How does an antibody grip a surface where small hydrophobic patches sit right beside charged side chains? This site on a Streptomyces polyketide synthesis cyclase is built mostly from helices and loops, and a binder has to cover its nonpolar parts without leaving buried polar groups unpaired.

Target sequence: MADRILIVARMAPDNAEKVAALFAASDEQSLPADLGVTRRELFRYQDDLYFHLVEFAGDADRAMAAARIREDFRQLCADLDPLIRPYDPVTWRSPADATATPFYRWTPEEGALRP

Starting antibody Fv: VH: EVQLVESGGGLVQPGGSLRLSCAASGFTFSKFLMNWVRQAPGKGLEWVGEIEGKILSYTTHYAESVKGRFTISRDDSKNSLYLQMNSLKTEDTAVYYCARLLRVQAYNPDSNENKNPWGQGTTVTVSS VL: DIVMTQTPLSLSVTPGQPASISCKSSQSLMGLFSPNYLNWVLQKPGQSPQRLIYEASNRASGVPDRFSGSGSGTDFTLKISRVEAEDVGVYYCMQNLGQVTFGQGTKLEIK

Modelled complex:
């Protein structure tokens, strides 16, 4: 069952090229395949909103748990941290706060789903 | 063994120039952002600037106190980091260190990728 | 720039007694993905600096367990449970979330 995560954060527009370069370099290596990543798309909106959609062939929670102990993933995150900041630094406590909450999904195969 | 070795320090008059070198060994130099840090006599550590690796196109950033006068470069084929210092002032007198200041450690704490090397430093004296 | 403020700026400690150094940052050092980008660095007399603590609380390889780091966000503490003669030097907190900045340093002396 495919699964997905949407990350919401802030990124200065001038950082988009650097962020894309970091993901392009990482995505050429084993990390995305080892985690079952099937799609990655990065979006910006207006001045500084940043969105990262990532899809997994399997369970996203398991993929993220496996990722957090990998040195290549931790290095990528550390390289990104100067470039991407929490959406609301006042209320931010952990990476989970950057993940959007799904509330509706539809596909022809699954039909309408409500969490 | 992971090492950083600075060279090129010396005595120079105000307004002069010097070029410092840093030879790296024992790690994959091209992967890492590298830093210059200095320490004036009897003072604390002061960051001078940084240069990114190849993935981020060797982008540089500088402390305001040196911007426009100092230029950081690197040659990954020679595992070398450089600091070109122009228009030197007496307040630039310091020991200059090159350093790899890792944001994250590899999971194995004994890996060479986890060593946080500083060089031994090279002394720059700017005096009449 | 992220300003790092250390207190105290000097300590004189009887051997075997504890020591504590505080570091405050002008901004949170928690990244979006990773915890605190706070490091403690020791410069012993006549030596180059070397890292003691990374990510606020993790000891670097070879650092004795009498050193411990704690804190998060903007407030951090380095503790030495029992100071020994070899601990003499200047301790710096350093952030590397953004462009690197150092605290003023805390000189530790044996009394």
């Amino acid at each position: 069952m495919a699964d997905r995560i949407l990350i919401v954060a802030r990124m200065a527009p001038d950082n988009a090229e650097k962020v894309a370069a970091l993901f392009a370099a990482s995505d050429e290596q084993s990390l995305p395949a080892d985690l079952g990543v099937t799609r990655r798309e990065l979006f910006r909106y207006q001045d500084d909103l940043y969105f990262h959609l990532v899809e997994f062939a399997g369970d996203a929670d398991r993929a993220m748990a496996a990722a957090r102990i990998r040195e290549d993933f931790r290095q990528l995150c550390a390289d990104l941290d100067p470039l991407i900041r929490p959406y609301d630094p006042v209320t931010w406590r952990s990476p989970a706060d950057a993940t959007a909450t799904p509330f509706y999904r539809w596909t022809p195969e699954e039909g309408a789903l409500r969490p | 063994e992971v090492q950083l070795v600075e060279s090129g320090g010396g005595l120079v008059q105000p307004g002069g120039s010097l070029r410092l070198s840093c030879a790296a060994s024992g790690f994959t130099f091209s992967k890492f952002l590298m830093n210059w840090v200095r320490q004036a006599p009897g003072k604390g550590l002061e960051w001078v600037g940084e240069i990114e690796g190849k993935i981020l196109s060797y982008t540089t950033h500088y402390a305001e106190s040196v911007k426009g006068r100092f230029t950081i470069s690197r040659d990954d084929s020679k595992n070398s980091l450089y600091l070109q210092m122009n228009s030197l002032k007496t307040e630039d007198t310091a020991v200059y260190y090159c350093a790899r200041l890792l944001r994250v450690q590899a999971y194995n704490p004994d890996s060479n990728e986890n060593k946080n090397p500083w060089g031994q430093g090279t002394t720059v004296t700017v005096s009449s | 720039d992220i300003v790092m403020t250390q207190t105290p700026l000097s300590l004189s400690v009887t051997p075997g007694q504890p020591a504590s150094i505080s570091c405050k940052s002008s901004q949170s050092l928690m990244g979006l993905f990773s915890p605190n980008y706070l490091n403690w660095v020791l410069q012993k007399p006549g030596q180059s600096p070397q890292r003691l603590i990374y990510e606020a609380s993790n000891r670097a390889s070879g650092v004795p367990d009498r050193f411990s780091g704690s804190g998060s966000g903007t407030d951090f503490t380095l503790k030495i449970s029992r100071v020994e003669a070899e601990d003499v030097g200047v301790y710096y907190c350093m952030q590397n979330l953004g462009q690197v900045t150092f605290g003023q340093g805390t000189k530790l002396e044996i009394k």

Every structure and binding effect here comes from computation, and none is measured. Numbering runs sequentially along each chain, with no antibody scheme applied. Antibody residues are marked heavy-chain or light-chain, and unmarked residues belong to the target. The starting Fv is the first working design.

Round 1 is heavy-chain R103L + light-chain L97S. The CDR-H3 arginine rests against A78 and P82, and the CDR-L3 leucine against D81. What the pair produces is far weaker predicted binding, so the working design stands. The variant cannot be placed reliably on the target. Both old side chains may help seat the antibody on this helix, but their effects can't be separated.

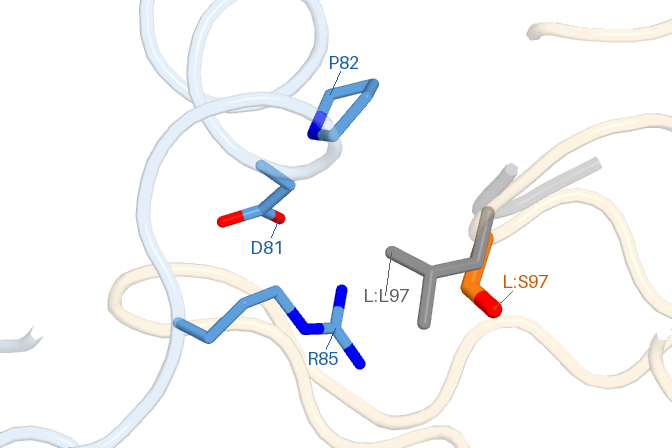
Light-chain L97S near D81, P82 and R85, with the old side chain gray, the new one orange and target residues blue. In every panel, a dashed line is a polar contact in that particular model; only those that persist from model to model count as bonds in the text.

Round 2 is light-chain F33M + S34G, in CDR-L1. The phenylalanine contacts C77, L80 and D81, and both residues hydrogen-bond to D81 through their backbones. After these substitutions, the predicted affinity is higher, and this becomes the working design. The methionine lies against F73, C77 and P95, while the glycine just brushes P95. Both bonds to D81 go, and the light-chain M30 backbone gains one to R85. Plausibly, a flexible side chain next to a glycine lets the loop settle onto a neighbouring hydrophobic patch.

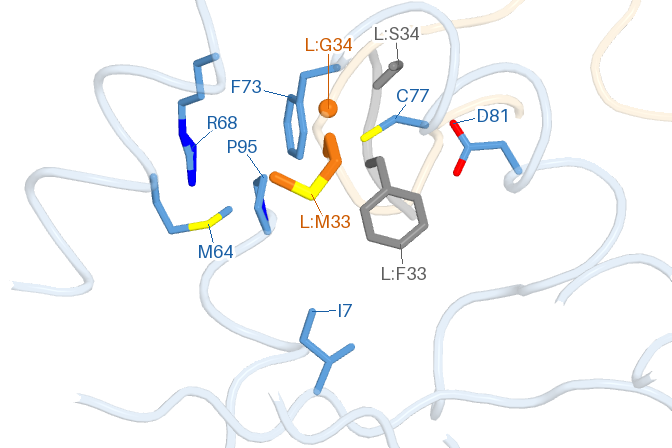
Light-chain F33M + S34G, with target residues including F73, C77, D81 and P95.

Round 3 is heavy-chain A106G + light-chain G98Y. The CDR-H3 alanine only grazes E71, and the CDR-L3 glycine has no lasting contact. So modified, the antibody is predicted to bind more readily, and both substitutions carry forward. The tyrosine lies across P82 and R85, although light-chain M30 and light-chain L97 lose their contacts with R85. The new glycine still just grazes E71. Added aromatic packing is a likely explanation, but the tyrosine is not tested alone.

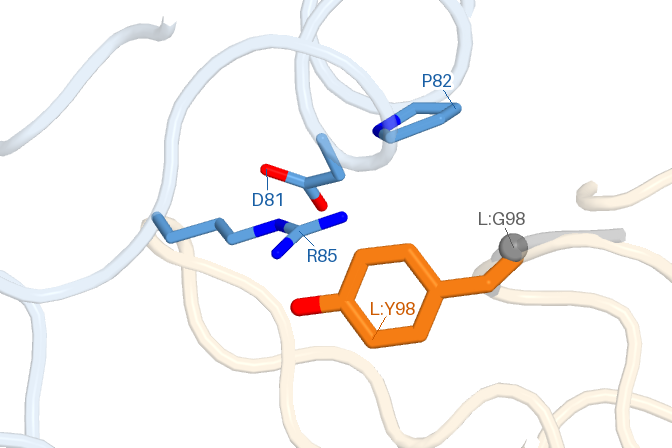
Light-chain G98Y beside D81, P82 and R85.

Round 4 is light-chain P35L, replacing a CDR-L1 proline that scarcely reaches D81. The substitution seems to enhance modelled affinity and joins the working design. The leucine only skims R74, C77 and A78. Elsewhere, heavy-chain T59 gains a hydrogen bond to K18 and the light-chain M30 backbone gains one to W92, while heavy-chain I55 leaves A21 and A25. Since the leucine touches so little, removing proline's backbone constraint may be what helps, by letting the Fv shift.

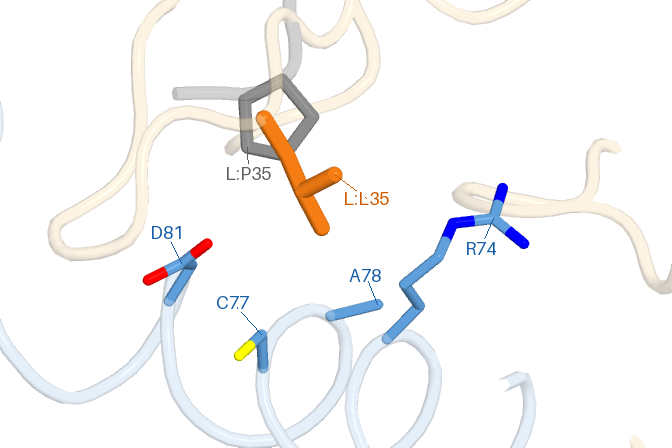
Light-chain P35L beside R74, C77, A78 and D81.

Round 5 is heavy-chain L56D + light-chain L32M. The CDR-H2 leucine sits on K18 and L22. The CDR-L1 leucine nestles against A9, I84 and W92, its backbone bonded to D81. The result is weaker computed binding, and the pair is dropped. The aspartate and heavy-chain E52 both form salt bridges with K18, but the L22 contact and the heavy-chain T59 bond disappear. The methionine keeps its predecessor's contacts and adds R85 and P86. The salt bridges may not repay the cost of stripping water from the charges, or methionine's flexibility may carry a penalty here.

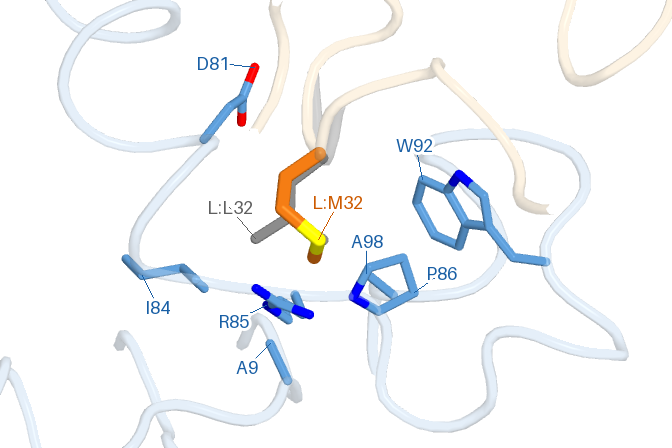
Light-chain L32M, with target residues including A9, I84, R85, P86 and W92.

Round 6 is heavy-chain R103K + light-chain S28E. The arginine spans A78 and P82, and the CDR-L1 serine lightly touches W92. Afterwards, the expected affinity is much lower, so neither is kept. The lysine reaches A78 but not P82, and the glutamate adds no contact. The hydrogen bonds to K18 and W92 are lost, and light-chain L32 slides from I84 toward P86 and A98. Lysine preserves the charge, so arginine's broad, flat tip may be what matters, though the glutamate could share the blame.

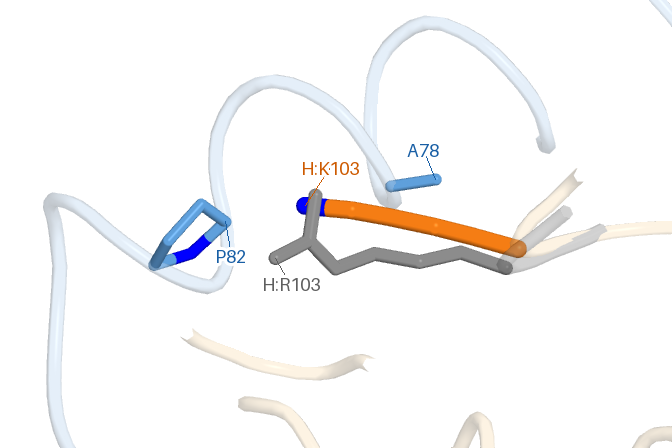
Heavy-chain R103K beside A78 and P82.

Round 7 is light-chain S28V + L32H, changing the serine at the edge of W92 and the leucine against A9, I84 and W92. With these in place, the antibody is predicted to bind less readily, and the working design stays. The valine packs against W92, but the histidine retains only the backbone bond to D81. A polar ring probably suits this hydrophobic patch poorly.

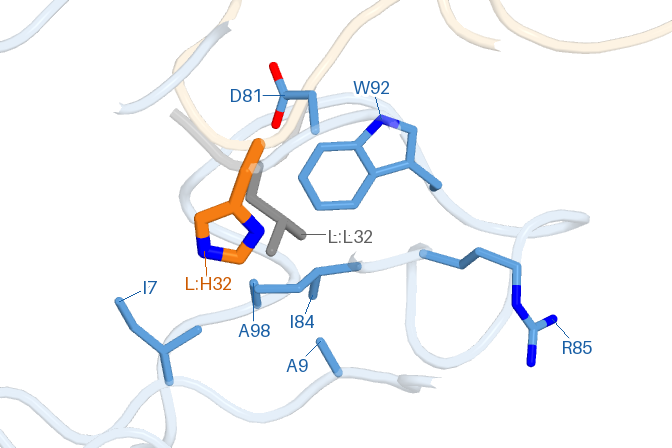
Light-chain L32H, with target residues including A9, D81, I84 and W92.

Round 8 is heavy-chain Y107F + light-chain L35N. The CDR-H3 tyrosine lies on I69 and E71, hydrogen-bonding to the I69 backbone through its hydroxyl and to E71 through its own backbone. The leucine skims R74, C77 and A78. The pair seems to diminish predicted affinity and is set aside. Phenylalanine preserves everything except the bond to I69, while asparagine brushes only R74. The missing hydroxyl is a reasonable suspect, though the polar asparagine may also cost something.

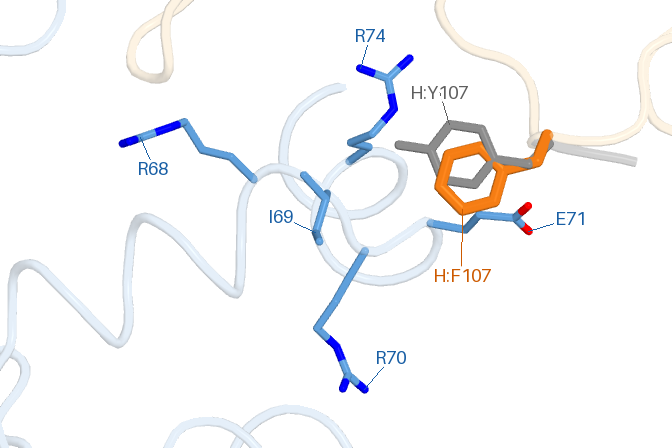
Heavy-chain Y107F beside R68, I69, R70, E71 and R74.

Round 9 is light-chain S28Y + M30I. The serine borders W92, and the methionine's backbone hydrogen-bonds to it. What this produces is essentially unaltered binding in the model, so the working design is retained. The tyrosine packs and hydrogen-bonds with R93, and the isoleucine maintains the backbone bond, which needs no particular side-chain group. The extra contacts bring no clear gain, perhaps because water already satisfies R93.

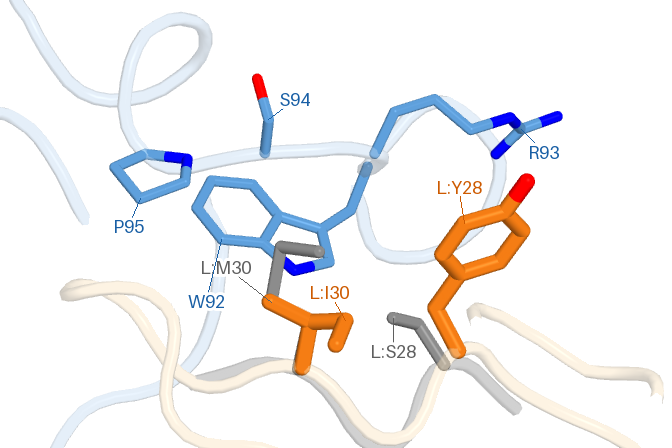
Light-chain S28Y + M30I beside W92, R93, S94 and P95.

Round 10 is light-chain G34I + L97F. The glycine just reaches P95, and the leucine leans on D81. After the change, computed affinity is far lower, and both are discarded. The isoleucine finds no stable partner, while the phenylalanine stays on D81. Light-chain M30 loses its bond to W92, and light-chain L32 loses I84. A branched residue in place of glycine may distort CDR-L1, although crowding by the phenylalanine is also possible.

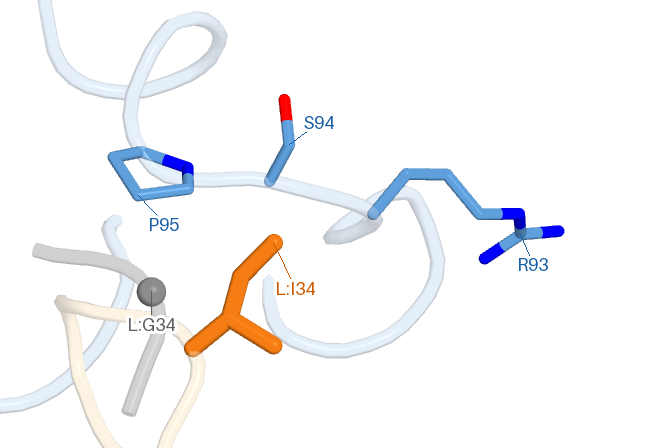
Light-chain G34I near R93, S94 and P95.

Round 11 is heavy-chain Y107F + light-chain S28T, revisiting the tyrosine on I69 and E71 and the serine beside W92. Thus changed, the antibody is expected to bind less readily, and the pair is not adopted. The phenylalanine adds packing against R74 but cannot hydrogen-bond to I69, and the threonine hardly touches W92. The bonds to K18 and W92 also go. A second decline with a different, conservative partner substitution strengthens the case for the tyrosine hydroxyl.

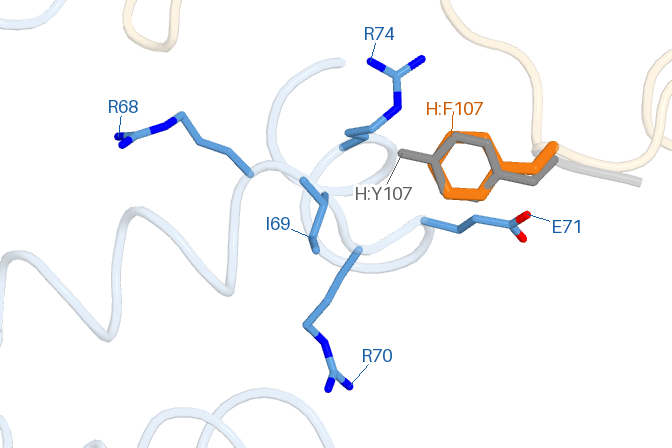
Heavy-chain Y107F, with R68 through E71 and R74 drawn.

Round 12 is heavy-chain Y107T + light-chain Y37M. The first tyrosine covers I69 and E71. The second, in CDR-L1, contacts A78 and D81 and hydrogen-bonds to the latter. Together they seem to diminish modelled affinity sharply, leaving the working design in place. The threonine has no persistent contact, the methionine only grazes A78 and D81, and heavy-chain V104 comes off A78. Each tyrosine supplies both packing and a hydrogen bond, so losing the two at once probably explains the large drop.

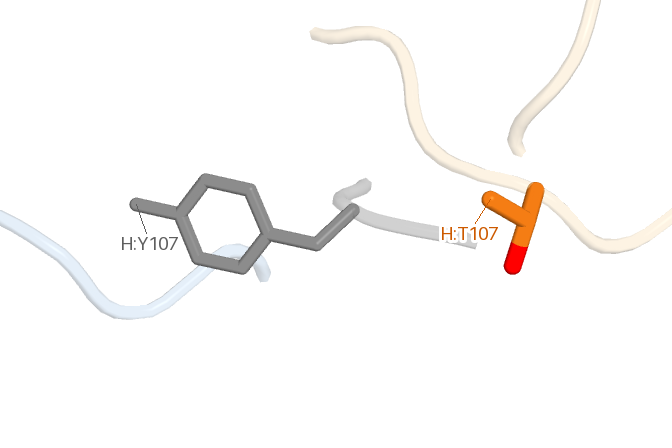
Heavy-chain Y107T, with the old binder overlaid on the new pose and no target residue near enough to draw.

Round 13 is light-chain L32V + Y98D. The leucine occupies the patch formed by A9, I84 and W92, while the tyrosine covers P82 and R85 and by now also hydrogen-bonds to R85. The outcome is weaker predicted binding, and neither carries forward. The valine holds W92 and the backbone bond to D81 but misses A9 and I84. The aspartate merely brushes P82, with no salt bridge to R85. Both side chains are probably too short for these positions.

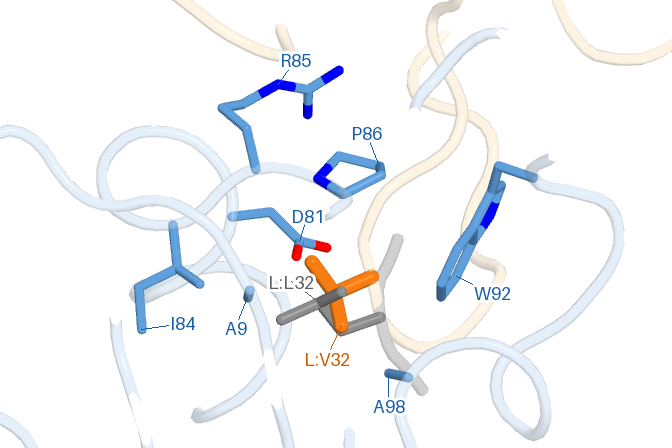
Light-chain L32V, with target residues including A9, D81, I84 and W92.

Round 14 is light-chain M30N + G31H. The methionine's backbone bonds to W92, and the glycine sits lightly by D81 and W92. After these substitutions, the predicted affinity is much lower, and the working design is unchanged. The histidine contacts D81 and P86 and hydrogen-bonds to the I84 backbone, while the asparagine loses the W92 bond. The contacts alone don't explain so large a fall, though replacing glycine may strain the loop.

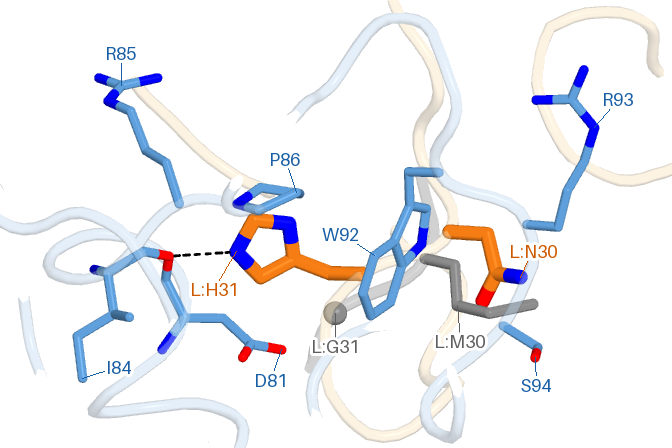
Light-chain M30N + G31H, with target residues including D81, I84, P86 and W92.

The best design overall is the one from round 4, carrying heavy-chain A106G and light-chain F33M + S34G + P35L + G98Y. It is predicted to bind far better than the start, and its interface is modelled with confidence.

Final sequence: VH: EVQLVESGGGLVQPGGSLRLSCAASGFTFSKFLMNWVRQAPGKGLEWVGEIEGKILSYTTHYAESVKGRFTISRDDSKNSLYLQMNSLKTEDTAVYYCARLLRVQGYNPDSNENKNPWGQGTTVTVSS VL: DIVMTQTPLSLSVTPGQPASISCKSSQSLMGLMGLNYLNWVLQKPGQSPQRLIYEASNRASGVPDRFSGSGSGTDFTLKISRVEAEDVGVYYCMQNLYQVTFGQGTKLEIK

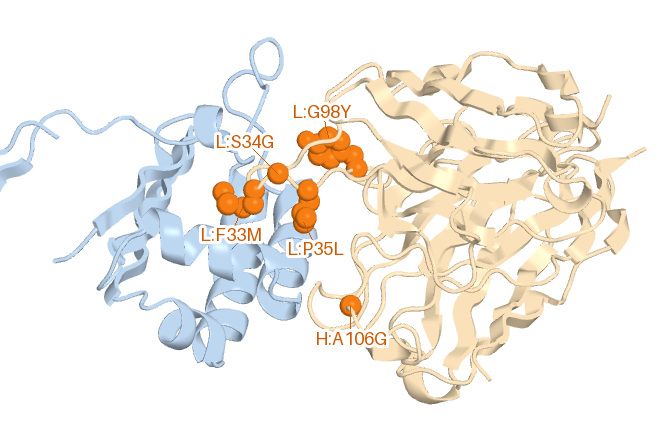
The whole final complex, with the target pale blue, the binder pale orange and side chains that differ from the start as orange spheres.

The predictions favor a binder centred on the target helix from E71 to P82. That means heavy-chain R103 reaching across A78 and P82, heavy-chain V104 on Q75 and A78, and light-chain L97 against D81, with R74 held by light-chain E55 and the heavy-chain Q105 backbone. Tyrosines suit the places that offer both packing and a hydrogen bond: heavy-chain Y107 at I69, light-chain Y37 at D81 and light-chain Y98 at R85. The nonpolar patches take medium-sized hydrophobic side chains: light-chain L32 on A9, I84 and W92, light-chain M33 on F73 and C77, and heavy-chain L56 on L22.

In CDR-L1, the predictions also favor glycine at light-chain positions 31 and 34 and leucine over proline at 35. They argue against adding bulk at those glycines, shortening the main contact residues, removing tyrosine hydroxyls, or swapping packing for an acidic group simply because a positive charge is nearby. Only light-chain P35L is tested alone, so the other preferences are inferences from paired substitutions and modelled contacts.